Client: The target is coenzyme PQQ synthesis protein D (PqqD) from Streptomyces: MAFRLHRHVTAVTTDTGMVILDERTGGYFELNGTGSATLTALLNGASQEEAVHRLTAGTDATPAQAAADVNAFLADLARRGLGSLA

The starting nanobody, numbered sequentially like the target, is: QVQLVESGGGLVQAGGSLRLACIASGRSISIKVIAWFRQAPGKEREFVAAIVATGYLMYYGESVKGRFTISRDNAKNTVYLQMNRLKPEDTAVYFCAATSEDIDPLDDPEEYLFWGQGTQVTVSS

In silico complex, binder last:
Amino acid sequence: MAFRLHRHVTAVTTDTGMVILDERTGGYFELNGTGSATLTALLNGASQEEAVHRLTAGTDATPAQAAADVNAFLADLARRGLGSLA
Amino acid sequence: QVQLVESGGGLVQAGGSLRLACIASGRSISIKVIAWFRQAPGKEREFVAAIVATGYLMYYGESVKGRFTISRDNAKNTVYLQMNRLKPEDTAVYFCAATSEDIDPLDDPEEYLFWGQGTQVTVSS
């Protein structure tokens, strides 16, 4: 399963993370560095398991907590109309 | 049973910066969204910024984008609002708000269940 941004959504990597613009609504969102890295990995075809592994590296987060965070993150993006699982 | 306490308000010169903090106590583990709203005298409450519980995704009001940054300290139950390049128009009481529901839109104050008492920010020219 791959995650994809919708065609009206523009994402631009920045030094501190990522800016996401919804060109239909004018909505302006930001991702922090962790969110940016996670989304970039998923857009490049990483599995959710790979994203969980990256989130737990160098942190005290458990794999279960990281999986919940990735799921919540993807659900938030989908809820905002920014992307979907394909 | 969630109490939100704001701090960091005060008087600052135009062009200056302030950092507000919102500390949640007695909190439910299901808090999903935390946001800042502001209200100037005689005006409607205005959305400022929101951060989802994971801390990864932030959303900003039109009047503050590029100037304000919302963030969360995962080690503490604290959400911050960094306000840069302040203008007299930013003068208001700033409220922290939270909800345990996945809400859409993020900028509707009626979607938020818990509210702090507010902290005054005054920007002088």

Consultant: All structures and binding outcomes here are computed estimates, and none has been measured.

Client: If the binder's Pro105 to His were adopted, would it be worth keeping?

Consultant: Yes, predicted binding improves greatly, and this design becomes the baseline. Neither residue keeps a steady hold on the target from this CDR3 position, so the effect seems indirect. The binder's Asp104 gains a salt bridge to target Arg79, and its Asp102 no longer sits near the like charge of target Asp76. Removing proline's rigid ring may let the loop arrange its acids better.

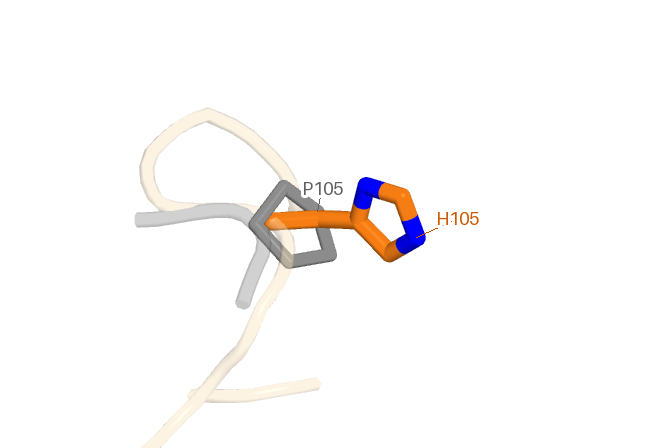
Pro105 to His, with the old side chain gray and the new one orange; target residues, blue in other close-ups, are too distant to be drawn. Each close-up shows one of several predicted models, with close polar atoms joined by dashes; the description keeps to bonds found in a majority of the models.

Client: Rate Leu57 to Ile with Leu106 to Glu as positive, negative or null for affinity.

Consultant: Most likely strongly negative, so the baseline stays. In CDR2, Leu57 rests against target Phe29 and Leu31, and isoleucine adds Phe73 and Asp76. In CDR3, Glu106 turns packing against target Arg80 into a salt bridge. However, the binder's framework Tyr60 loses its backbone hydrogen bond and packing with target Tyr28. That loosened strand pairing may outweigh the gains, though neither swap can be singled out.

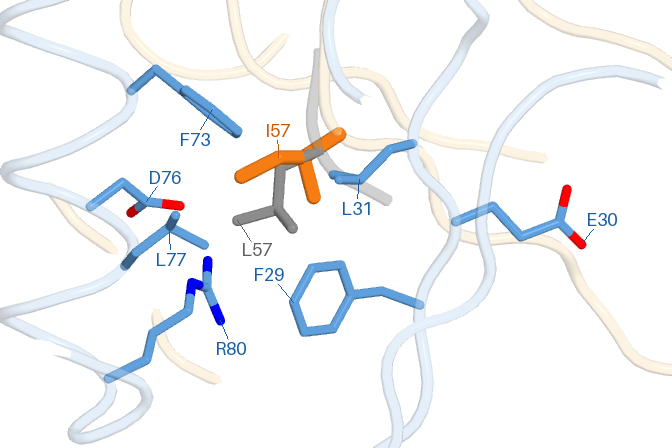
Leu57 to Ile, with target Phe29, Leu31, Phe73 and Asp76.

Client: What verdict would you give Val52 to Lys?

Consultant: Very unfavourable; predicted binding falls sharply, and the swap is dropped. Val52 in CDR2 lies against target Asp76, which might seem to invite a positive charge. With lysine, though, no reliable bound arrangement emerges, leaving no contacts to interpret. Repulsion from the target's nearby Arg79 and Arg80 is one possibility.

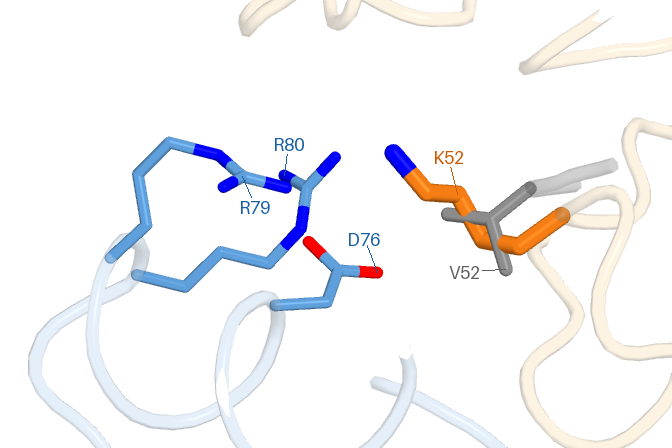
Val52 to Lys, with target Asp76, Arg79 and Arg80.

Client: Predict the consequence of Tyr59 to Phe for target engagement.

Consultant: Probably weaker engagement, so tyrosine stays. Both rings lie along Gly27, Tyr28 and Phe29 of the target's strand. Only a hydroxyl is removed from this CDR2 residue, and the contacts do not explain why that matters.

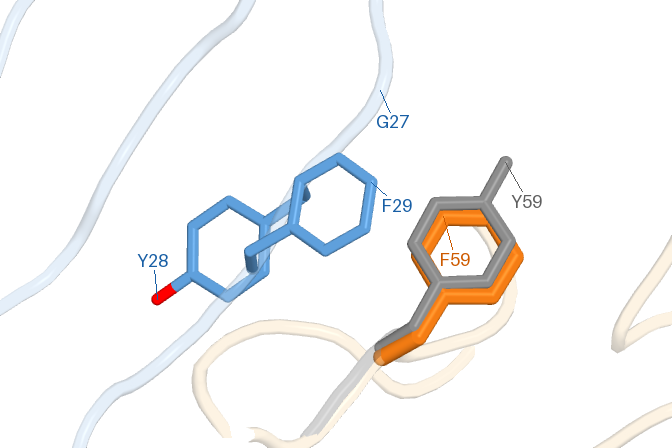
Tyr59 to Phe, with target Gly27, Tyr28 and Phe29.

Client: Is complex formation favoured or disfavoured by Met58 to Ile with Leu106 to Gly?

Consultant: Strongly disfavoured in the prediction, and neither is kept. Met58 in CDR2 pairs its backbone with target Glu30 and touches Glu30, Leu31 and Asn32, while Leu106 leans on target Arg80. After the swaps, the binder's placement becomes uncertain. Branching near the backbone could crowd the strand pairing, and glycine gives up side-chain packing, but either could be responsible.

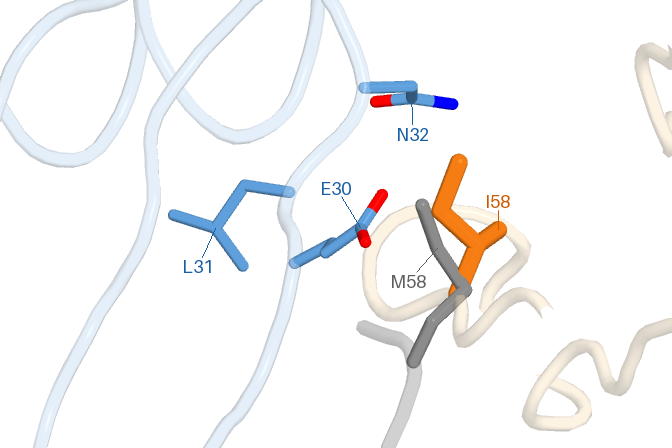
Met58 to Ile, with target Glu30, Leu31 and Asn32.

Client: Would Tyr59 to Ser be worth adopting?

Consultant: No, predicted binding declines steeply, and the baseline holds. Serine still touches target Phe29 and makes a hydrogen bond to the backbone of Tyr28, but the ring's packing on Gly27 and Tyr28 is gone. Next door, the binder's Tyr60 loses its hydrogen bonds to target Tyr28 and Glu30. The large side chain seems to help seat this whole stretch.

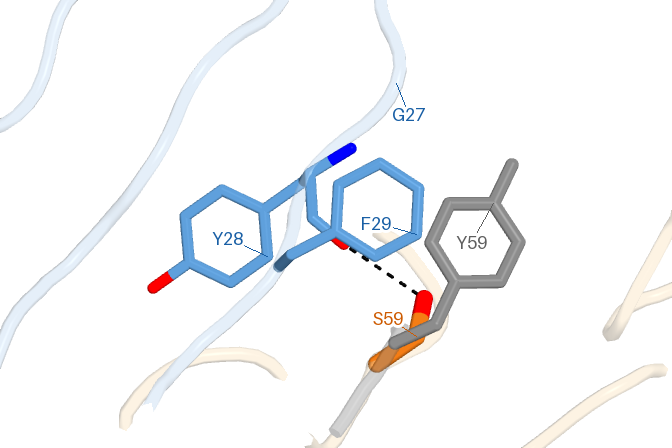
Tyr59 to Ser, with target Gly27, Tyr28 and Phe29.

Client: How would you rate Tyr56 to Met with Asp102 to Glu for affinity?

Consultant: Most likely strongly positive, and the pair forms the new baseline. Met56 in CDR2 preserves tyrosine's backbone hydrogen bond with target Asn32 and its packing against Thr34, Gly35 and Phe73, and now also nestles against Asn32. Where Asp102 only touched target Arg79, the longer Glu102 makes a salt bridge, although it comes near target Asp76. Flexible hydrophobic packing and longer reach could both help, and the credit cannot be divided.

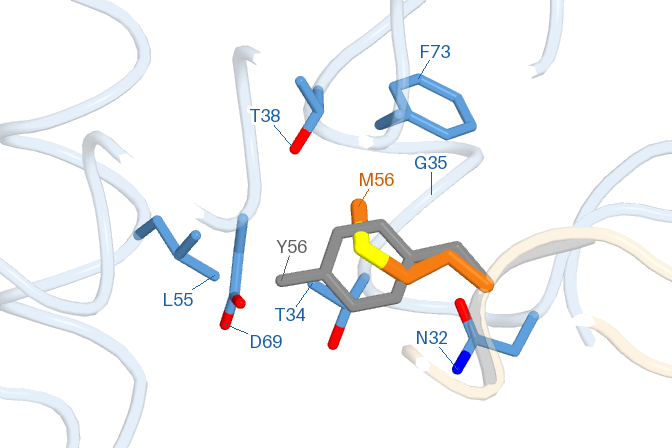
Tyr56 to Met, with target Asn32, Thr34, Gly35 and Phe73.

Client: What is your verdict on Gly55 to Val with Asp104 to Thr?

Consultant: Very unfavourable; modelled binding goes well down, so both are discarded. Val55 in CDR2 retains glycine's backbone hydrogen bond to target Asn32, but the binder's Met56 slips off target Thr34 and its Leu57 off Asp76. Neutral Thr104 gives up the salt bridge to target Arg79 and has a backbone hydrogen bond to Arg80 instead. A shifted CDR2, the lost charge or both may be at fault.

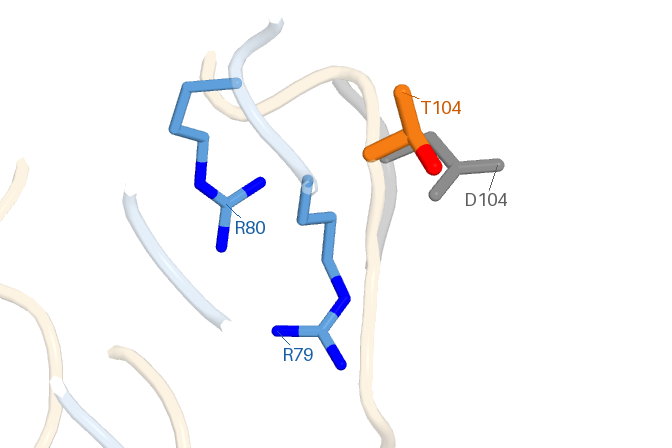
Asp104 to Thr, with target Arg79 and Arg80.

Client: What would Val52 to Met with Met56 to Trp do to engagement?

Consultant: Probably strengthen it, and both swaps enter the baseline. Met52 lies against target Asp76 as valine does. Trp56 keeps methionine's contacts and extends to Thr38, Leu55, Asp69 and Val70 on the target's helices. The binder's Leu57 also picks up target Leu77, while its Tyr59 lets go of Tyr28. A broad indole filling a largely nonpolar pocket is a plausible explanation, though Met52 may contribute.

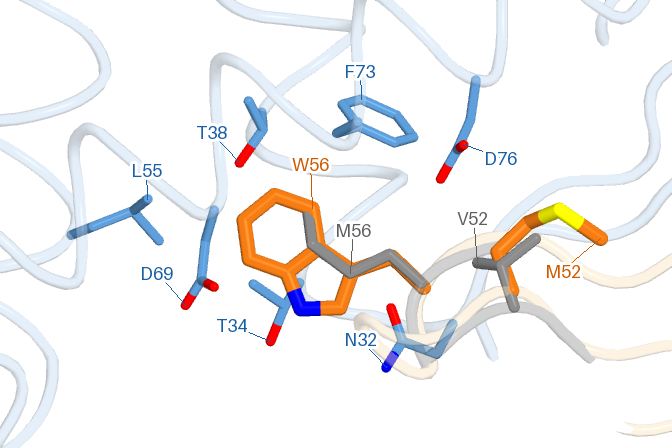
Met56 to Trp and Val52 to Met, with target Asn32, Thr38, Leu55, Phe73 and Asp76.

Client: Does Gly55 to Pro favour or disfavour the complex?

Consultant: Neither; predicted formation is about the same, so glycine stays. The backbone hydrogen bond to target Asn32 survives. The binder's Thr54 gains a contact with target Asp69, while its Tyr60 loses the hydrogen bond to Glu30. Apparently this position does not require glycine's flexibility.

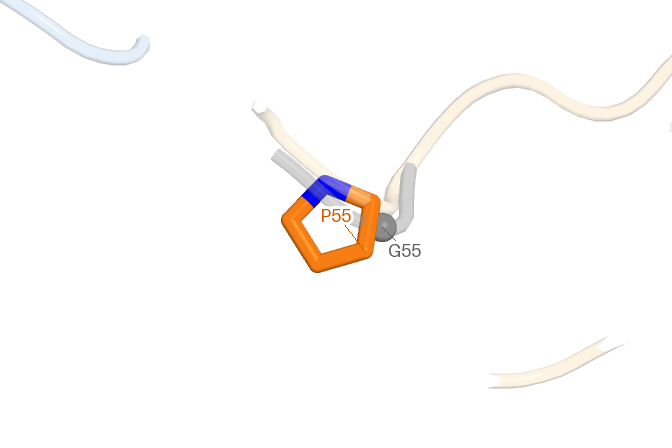
Gly55 to Pro, with no target residue near enough to be drawn.

Client: If Ile103 to Tyr were adopted, would it be worth keeping?

Consultant: No, computed binding declines with it. Ile103 in CDR3 makes backbone hydrogen bonds with target Arg79 and Arg80, and tyrosine keeps only the Arg80 link. The binder's Glu102 regains a salt bridge to Arg79, missing from the current baseline, and escapes target Asp76, yet that does not compensate. The bulky ring may fit poorly in this loop.

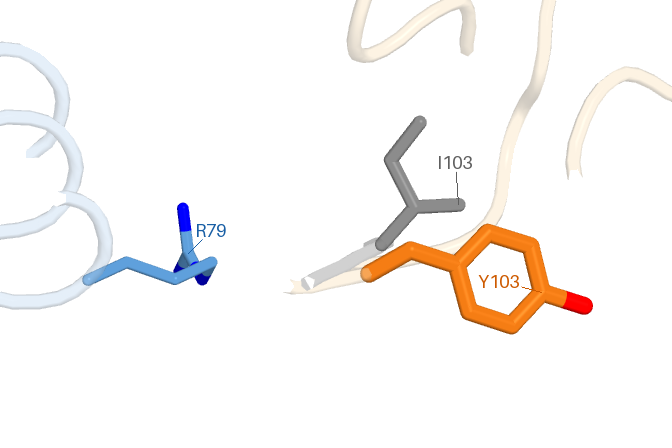
Ile103 to Tyr, with target Arg79.

Client: Rate Ile103 to Val with Asp104 to Glu for affinity.

Consultant: Null, most likely, leaving the baseline unchanged. Val103 also keeps only the backbone bond to target Arg80, so losing the Arg79 bond alone seems not to explain tyrosine's result. Glu104 merely grazes Arg80, surrendering aspartate's backbone bond there and its salt bridge to Arg79. The binder's Glu102 takes over that bridge and moves clear of target Asp76, which may balance the losses.

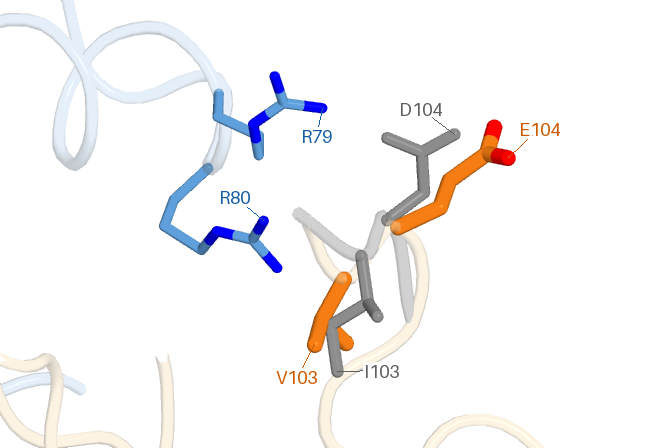
Ile103 to Val and Asp104 to Glu, with target Arg79 and Arg80.

Client: What verdict would you give Tyr59 to Gln with Asp104 to Gln?

Consultant: Unfavourable; predicted binding goes down, and neither carries forward. Gln59 holds target Phe29 but misses Gly27, and the binder's Tyr60 loses its hydrogen bond to Glu30. Gln104 trades the salt bridge with target Arg79 for a hydrogen bond to its backbone. The binder's Glu102 again bridges to Arg79, while Ile103 loses its bond there. The decline fits the earlier costs of replacing Tyr59, but Gln104 may share the blame.

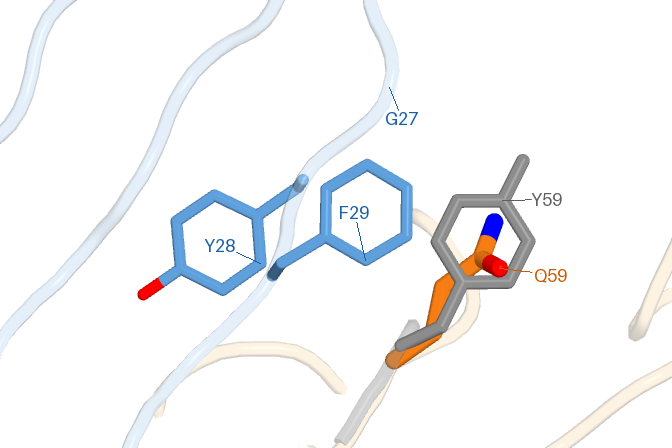
Tyr59 to Gln, with target Gly27, Tyr28 and Phe29.

Client: Predict the consequence of Met52 to Pro with Leu57 to His.

Consultant: Probably much weaker engagement, so the baseline stands. Pro52 still touches target Asp76. His57 gains a hydrogen bond to Asp76 and contact with target Phe73, but leaves Phe29. The binder's Trp56 and Met58 lose packing on target Asn32 and Leu31 respectively, and its Tyr60 loses backbone pairing with Tyr28. A polar ring may suit this greasy patch badly, or proline may distort CDR2.

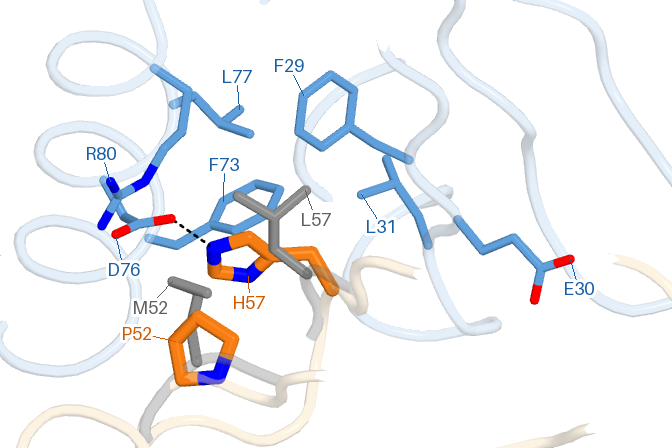
Leu57 to His and Met52 to Pro, with target Phe29, Leu31, Asp76 and Leu77.

Client: Is the complex favoured or disfavoured by Tyr59 to Val with Leu106 to Met?

Consultant: Disfavoured, by prediction, and both are set aside. Met106 leans on target Arg80 just as leucine does. Val59 reaches target Phe29 but not Gly27, and the binder's Tyr60 loses its hold on Tyr28 and its hydrogen bond to Glu30. The resemblance to the serine design points toward position 59, without clearing Met106.

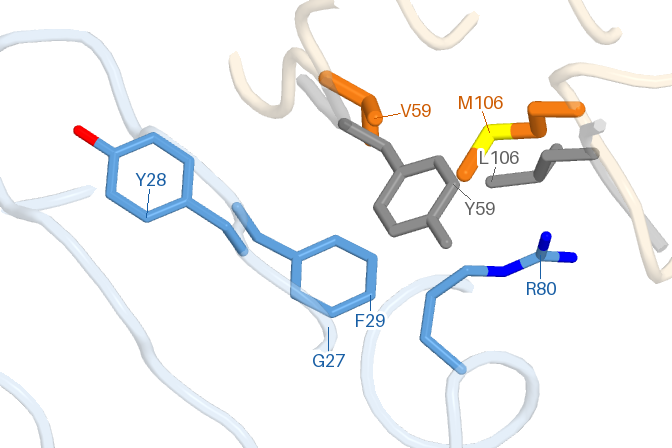
Tyr59 to Val and Leu106 to Met, with target Gly27, Tyr28, Phe29 and Arg80.

Client: Would Leu57 to Phe with Asp104 to Glu be worth adopting?

Consultant: No, expected binding declines. Phe57 keeps leucine's contacts and adds target Phe73, Arg80 and Leu82. Glu104 loses the salt bridge to target Arg79, which passes to the binder's Glu102, and Ile103 loses its backbone bond to Arg79. Since Glu104 is tolerated alongside Val103, an oversized Phe57 is the likelier cause, though it is never tried alone.

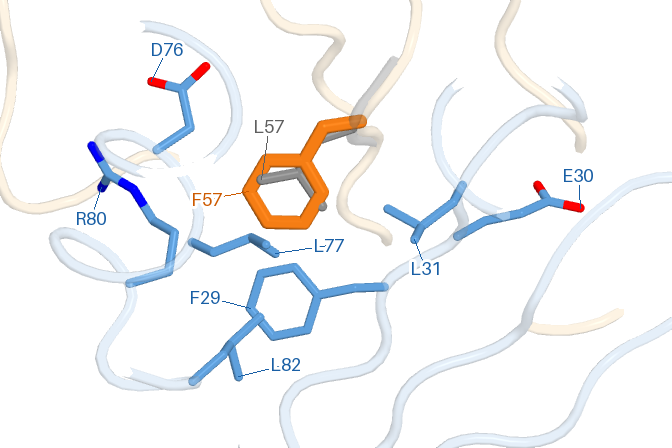
Leu57 to Phe, with target Phe29, Leu31, Leu77, Arg80 and Leu82.

Client: Which design is best overall?

Consultant: The one combining Val52 to Met, Tyr56 to Trp, Asp102 to Glu and Pro105 to His. It is predicted to bind far better than the start, with a confidently modelled interface: QVQLVESGGGLVQAGGSLRLACIASGRSISIKVIAWFRQAPGKEREFVAAIMATGWLMYYGESVKGRFTISRDNAKNTVYLQMNRLKPEDTAVYFCAATSEEIDHLDDPEEYLFWGQGTQVTVSS

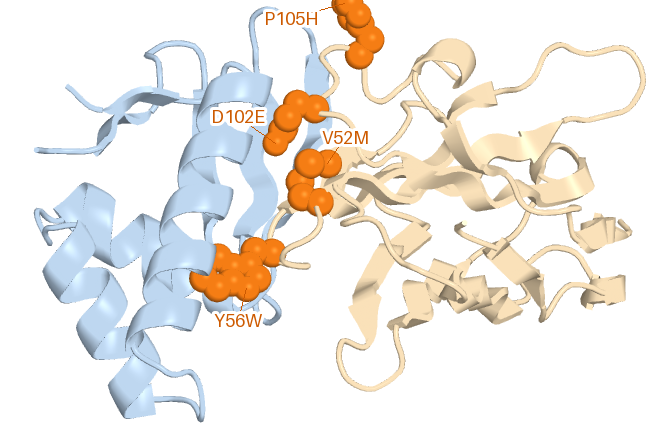
The whole final complex, with the target pale blue, the binder pale orange and side chains that differ from the start as orange spheres.

Client: What does this target want from a binder?

Consultant: The predictions favour backbone pairing along the target's Tyr28, Glu30 and Asn32, supplied by the binder's Tyr60, Met58 and Trp56. They favour a large hydrophobic side chain at binder position 56, for the pocket lined by target Thr38, Leu55, Val70 and Phe73. Leucine suits position 57, against target Phe29, Leu31 and Leu77, and tyrosine at 59 outdoes every replacement tried. Position 52 accepts valine or methionine against target Asp76.

At the target's Arg79 and Arg80, they favour an acidic CDR3 with a salt bridge from binder position 102 or 104, a modest aliphatic residue at 103, histidine over proline at 105, and leucine at 106. They argue against lysine at 52, tyrosine at 103, and swaps that add contacts while loosening the strand pairing.